Minibinder variants against aspartate kinase

The target was aspartate kinase from Candidatus Marinimicrobia.

Target sequence: MKERVGGILIEEELMFILLLSGRDEPDWAGAILSKFAAQGLGVNFISETPDANGGANMSVAVKLEDEYSLQAALDEIQELYGNIIIRKIHPTCLITVYGPHFKERQGLAARAFRTLGLHGINILGISTSISSITCVLHQNQLANAQAALREVFELP

Starting binder sequence: SKEDLALKALDKAEAVVDDPGASKEEKQMALIEAFSKVYDTEDEKLEKRLKSLYKKAGPYDFNN

Backbone model:
């Protein structure tokens, strides 16, 4: 049975950036995001988690409008955090499902992610809220991911 | 109330959908907000109004 959702929104042609082995300091996320902002780069996705060695990993998705601006931000980040490993994945996309209440409908997000996995879709990043789920994907999997999500969700 | 929130979101979505200057994205976000609020009411009249606004806005094509 499909679940009713308000929409499935897609953002394409994104650079997905992994910032690995960062320091677990209170303000490092703010410092990183300030470098992107200083270059006029909008962040479409951000996630942070502890790593296995007491540091932290951050991932961000940005719209790539100017490679020079992105590289300038990354160079400053690398200078600030000398041991950080920066990896770039492009082209990527975001798919966001806007539902009524994902947190209150236990298992619905899990159903969506499992369905994506059954279709061979590699999820690079996940974010959820009360009313949305967002996945970061390789852009060449976008069409397959849309089809998979329509098995779970019904649009108005 | 839930009904008050839904009515406000529907009024806003209708204004945005009827605005020839509104972007596709602005219409999409307004409809998504209205959907969320109407869903909470379980009110059949509000659901019908919401469906009408989605139809008026055109195919819900988020990437075409």

All structures and changes in binding described here came from computation, and none was measured.

The first variant combined F35E/F62M. In the starting binder, F35 on helix 2 lay against target R4, V5, G6, P100 and P156, and F62 in the C-terminal loop touched target I8 and L155. The binder with F35E/F62M was predicted to bind far more weakly than the parent sequence. No reliable complex could be modelled. Putting a charged glutamate into a largely nonpolar site was probably costly, although the two substitutions were not separated.

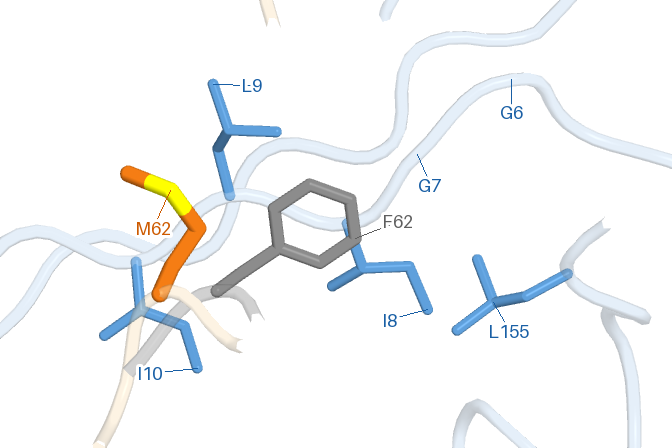
F62M superimposed on the parent near target G7, I8, L9 and L155, with the old side chain in gray, the new one in orange and target residues in blue. Throughout, dashed lines are the polar contacts of just the one model drawn; only those that persist from model to model count as bonds in the text.

P59V replaced a proline in the binder's C-terminal loop that had no consistent contact with the target. The substitution was expected to improve binding, and the variant became the parent sequence. V59 also stayed off the target, but its neighbor Y60 began to pack against target I8 and hydrogen-bond to its backbone. Proline restricts the backbone, so removing it may have let the loop settle along this target strand.

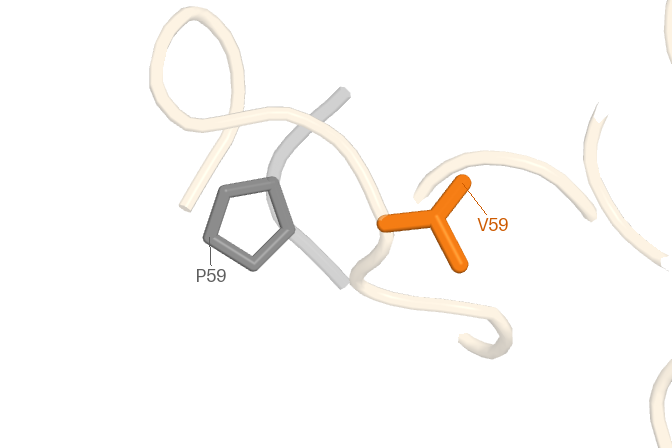
P59V in a superposition of the two binders, with no target residue near enough to show.

In Q28L/K51P/Y54F, all three original binder residues touched the target. Q28 on helix 2 rested on target L9, and K51 on helix 3 on target P156. Y54, also on helix 3, packed against target G6 and P156 and hydrogen-bonded to the G6 backbone. The predicted result was a severe impairment of binding, with no dependable placement on the target. Proline tends to break a helix, and phenylalanine lacks the tyrosine hydroxyl, so either could have been responsible.

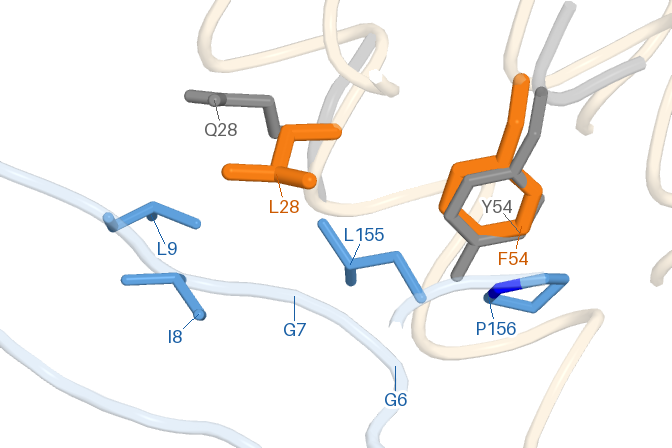
Y54F and Q28L superimposed on the parent near target G6, G7, L9 and P156.

L50D altered a leucine on binder helix 3 that packed against P156, the target's C-terminal residue. Predicted affinity decreased relative to the parent sequence. D50 only grazed P156, binder I32 lost its contact with target G6, and binder Y60 lost its hydrogen bond to target I8. A short, charged side chain was probably a poor cover for the proline ring, and the effect seemed to spread along the interface.

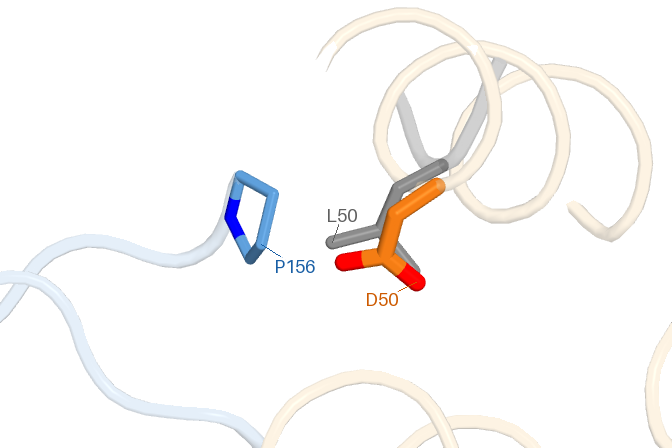
L50D beside target P156.

K51F/Y54W placed bulkier rings on binder helix 3, where K51 had touched target P156 and Y54 had contacted both P156 and the G6 backbone. This binder was computed to underperform the parent sequence by a wide margin. Its position on the target was uncertain. The larger rings may have crowded the space around P156, and tryptophan could not have offered a hydrogen bond from the same place as the tyrosine hydroxyl.

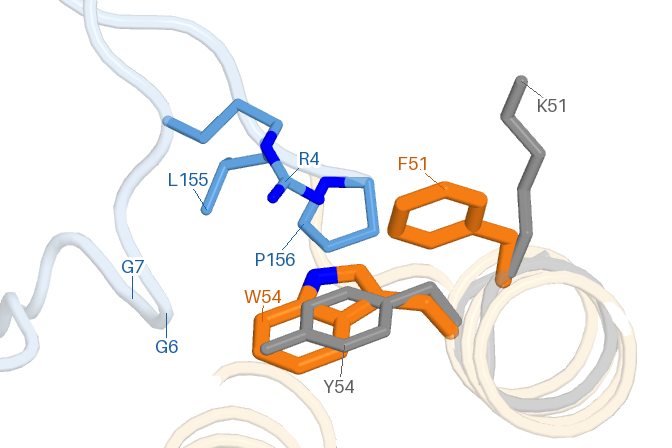
Y54W and K51F superimposed on the parent near target R4, G6, G7 and P156.

N63R changed a loop residue near the binder's C terminus that made no lasting target contact. It was expected to leave binding about as it was, and the parent sequence was retained. R63 found no steady partner either, which suggested that this position lay outside the working interface.

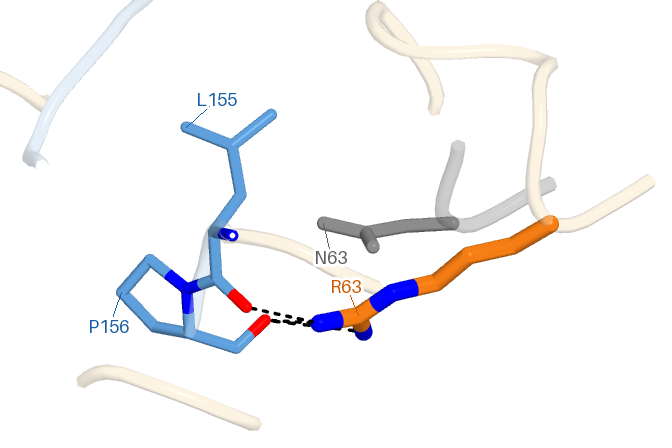
N63R with target L155 and P156.

The binder was next changed by E33K/E47Y/F62M. E33 on helix 2 had no regular target contact, E47 on helix 3 formed a salt bridge with target R4, and F62 touched target I8, R150 and L155. Binding was predicted to be enhanced, and all three substitutions entered the parent sequence. Y47 packed against target R4 and P156, while binder E44 took over the salt bridge to R4. Neither K33 nor M62 engaged the target steadily. Binder I32 gained target L9 but lost G6, and binder F35 exchanged target P100 for G99.

Y47 was the most plausible contributor, since an aromatic ring can cover both an arginine and a proline, but it was not introduced alone. The tolerance of F62M here also pointed to F35E as the main problem in the first variant.

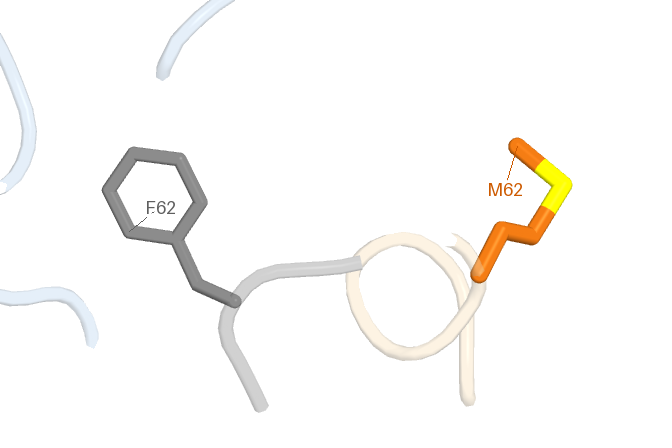
F62M in a superposition of the two binders, with no target residue within drawing range.

F35N/L50I involved binder F35, which now contacted target R4, V5, G6, G99 and P156, and binder L50, which lay on target P156. Against the parent sequence, modelled affinity fell sharply. No trustworthy binding arrangement emerged. Asparagine was probably too small and polar to fill the phenylalanine's site, in keeping with F35E, though the branched isoleucine might also have disturbed helix 3.

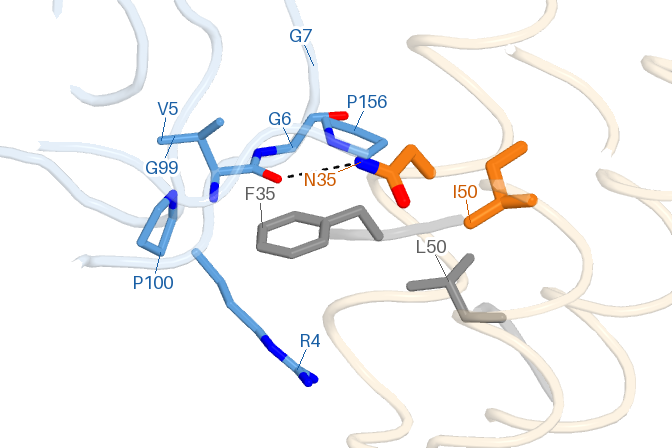
F35N and L50I near target R4, V5, G6, P100 and P156.

L5K/Y47E/V59I restored glutamate at binder position 47, where tyrosine had packed against target R4 and P156. Neither L5 on helix 1 nor V59 in the loop had a steady target contact. The variant was predicted to bind much less well than the parent sequence. E47 formed a salt bridge with R4 again but did not contact P156, and K5 and I59 remained off the target. Binder I32 lost target G7 and L9, binder F35 moved from target G99 to P100, and binder Q28 gained a hydrogen bond to the target I8 backbone. The salt bridge apparently did not make up for the ring, although the other substitutions could have contributed.

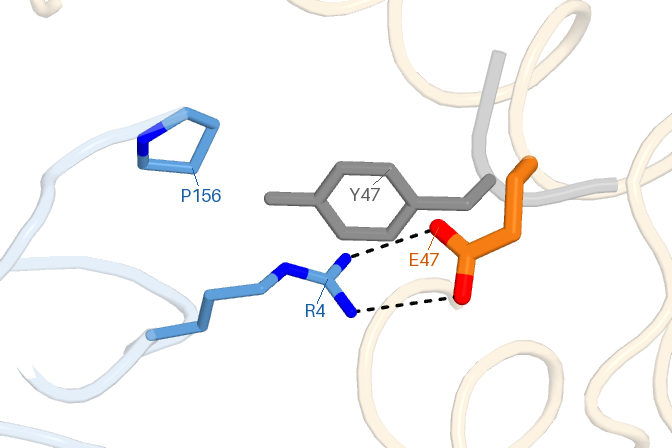
Y47E beside target R4 and P156.

K33E/S36N changed two residues on binder helix 2, neither of which had been in regular contact with the target. The pair was expected to improve binding and was carried into the parent sequence, returning position 33 to its starting glutamate. N36 packed against target P100, while E33 made no steady contact. Binder I32 regained target G6, F35 regained target P100, and Y39 added target H101. Binder M29 and I32 left target L9, and F35 left target G99. Asparagine may have helped seat the helix against the target's P100 loop, but its effect was not separated from the charge reversal.

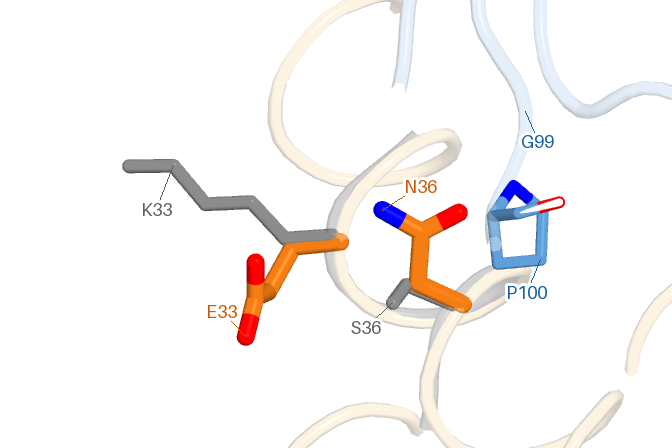
S36N and K33E with target G99 and P100.

L31T/N36F/K37Y also fell on binder helix 2. N36 had rested on target P100, whereas L31 and K37 had no consistent target partners. A large impairment of binding was predicted. F36 reached target Y98, G99 and S131 instead of P100, and T31 and Y37 stayed clear of the target. Binder I32 exchanged target G6 for L9, F35 lost target P100, and Y39 lost target H101 while gaining a hydrogen bond to target R105. The bulky ring may have shifted the helix, or L31T may have weakened the binder's own fold.

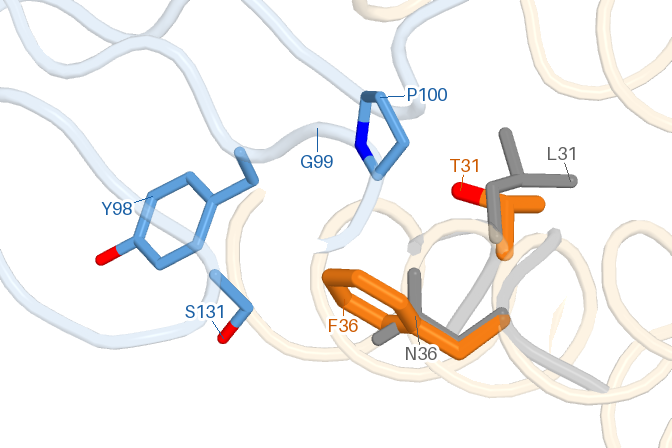
N36F and L31T near target Y98, G99, P100 and S131.

F35Q/E44D/Y54W replaced three binder interface residues. F35 had filled the site between target R4, V5, G6, P100 and P156, E44 had paired with target R4, and Y54 had contacted target G6 and P156. Computed affinity dropped far below that of the parent sequence. The complex could not be modelled with confidence. The result fitted the earlier variants with a polar residue at 35 or tryptophan at 54, and left the effect of the shorter acid at 44 unknown.

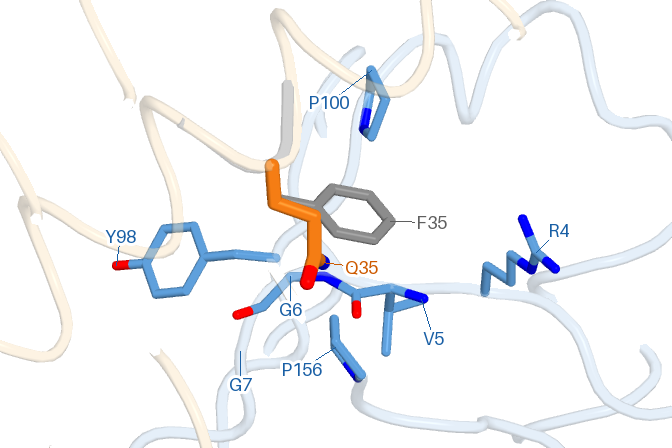
F35Q superimposed on the parent near target R4, V5, G6, P100 and P156.

N36Q/Y47E lengthened the binder amide that touched target P100 and removed the ring that covered target R4 and P156. The resulting binder was predicted to fall well short of the parent sequence. Q36 hydrogen-bonded to the backbone of target G99, E47 paired with target R4, and binder M29 gained target L9 and Y98. However, binder E44 lost its salt bridge and Y39 lost its packing on target R105. As in the earlier variant containing Y47E, new polar contacts did not appear to compensate for the tyrosine, though N36Q may have shared the cost.

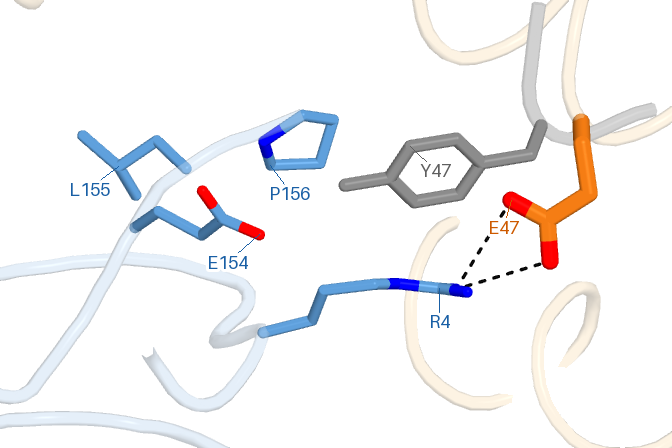
Y47E with target R4, E154, L155 and P156.

In Y39Q/D40E/Y54F, binder Y39 on helix 2 had packed against target P100, H101 and R105, and D40 had hydrogen-bonded to target H101. Binder Y54 had held the target G6 backbone and touched P156. The combination was expected to weaken binding greatly, and it yielded no well-defined complex. It probably loosened the hold on both the H101 loop and the G6 strand, so no single substitution could be blamed.

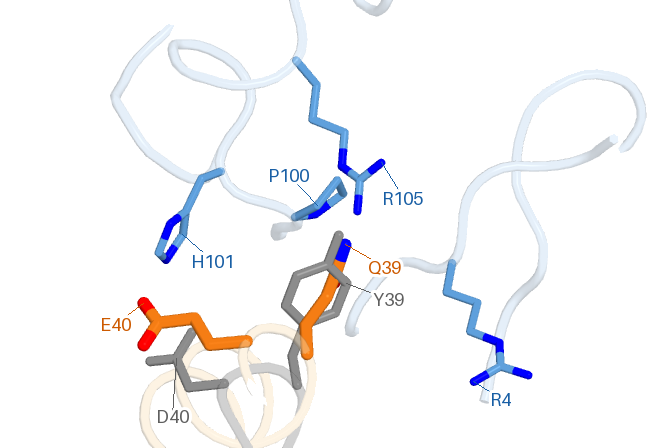
Y39Q and D40E near target R4, P100, H101 and R105.

Q28V/Y39D changed binder Q28, which touched target L9, and binder Y39, which lay across target P100, H101 and R105. Modelled binding was strongly impaired. V28 kept the L9 contact. D39 formed a salt bridge with R105 but did not reproduce the ring's packing, and binder D40 lost its hydrogen bond to target H101. Losing the tyrosine was the likelier cause, although valine is also less suited to a helix than glutamine.

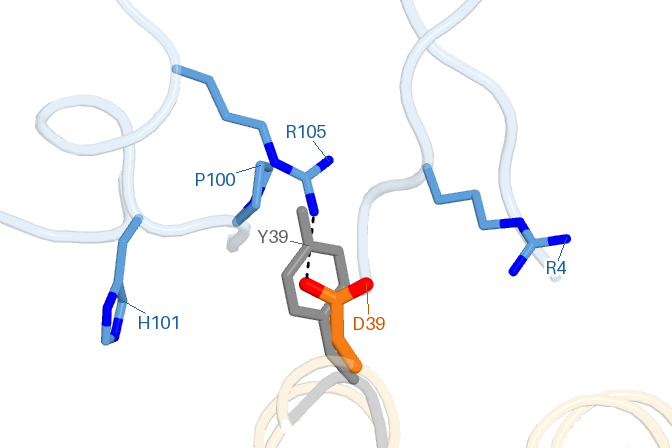
Y39D beside target P100, H101 and R105.

Y47V alone replaced the binder ring on target R4 and P156 with a small hydrophobic side chain. Predicted affinity decreased steeply from that of the parent sequence. V47 made no steady target contact. Binder E44 lost its salt bridge to target R4 and Y39 lost target R105, while M29 gained target L9. This substitution isolated the importance of Y47 and suggested that hydrophobicity without reach was insufficient. The ring may also have held R4 in position for E44.

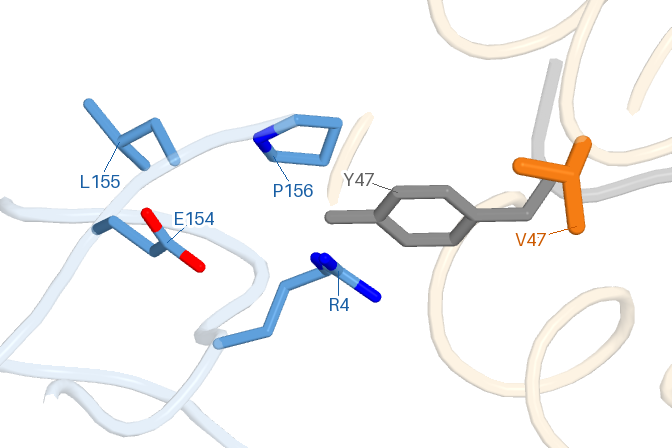
Y47V with target R4, E154, L155 and P156.

The best design was the parent sequence established by K33E/S36N. It differed from the start by S36N/E47Y/P59V/F62M and was predicted to bind far better, with a confidently modelled interface.

Final binder sequence: SKEDLALKALDKAEAVVDDPGASKEEKQMALIEAFNKVYDTEDEKLYKRLKSLYKKAGVYDMNN

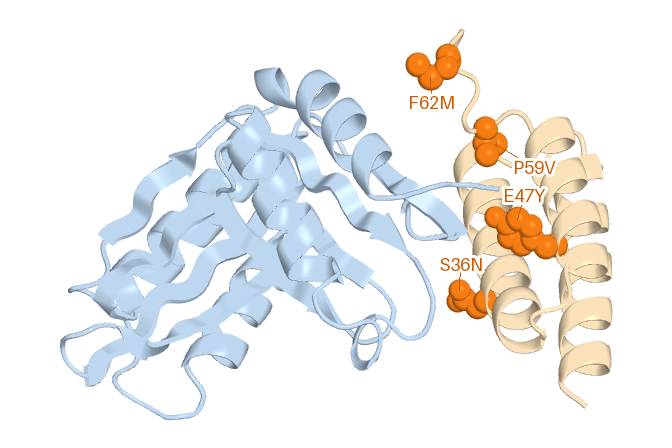
The whole final complex, with the target in pale blue, the binder in pale orange and side chains that differ from the start as orange spheres.

Overall, the predictions favored aromatic binder residues spread across the target surface: F35 between target R4 to G6, P100 and P156; Y39 on target P100, H101 and R105; Y47 on target R4 and P156; and Y54 hydrogen-bonded to the target G6 backbone. Of these, only Y47 was tested alone. Around them, the favored binder had nonpolar I32 on target G6, G7 and Y98, nonpolar L50 on target P156, a compact amide at 36 on target P100, and acids at 40 and 44 for target H101 and R4. Valine was preferred over proline at binder position 59, apparently letting Y60 bond to target I8, while positions 62 and 63 seemed more permissive. The predictions disfavored polar residues at binder position 35, aspartate at 50 and valine at 47, as well as combinations that replaced Y54, enlarged N36 or traded the ring at 39 or 47 for a salt bridge.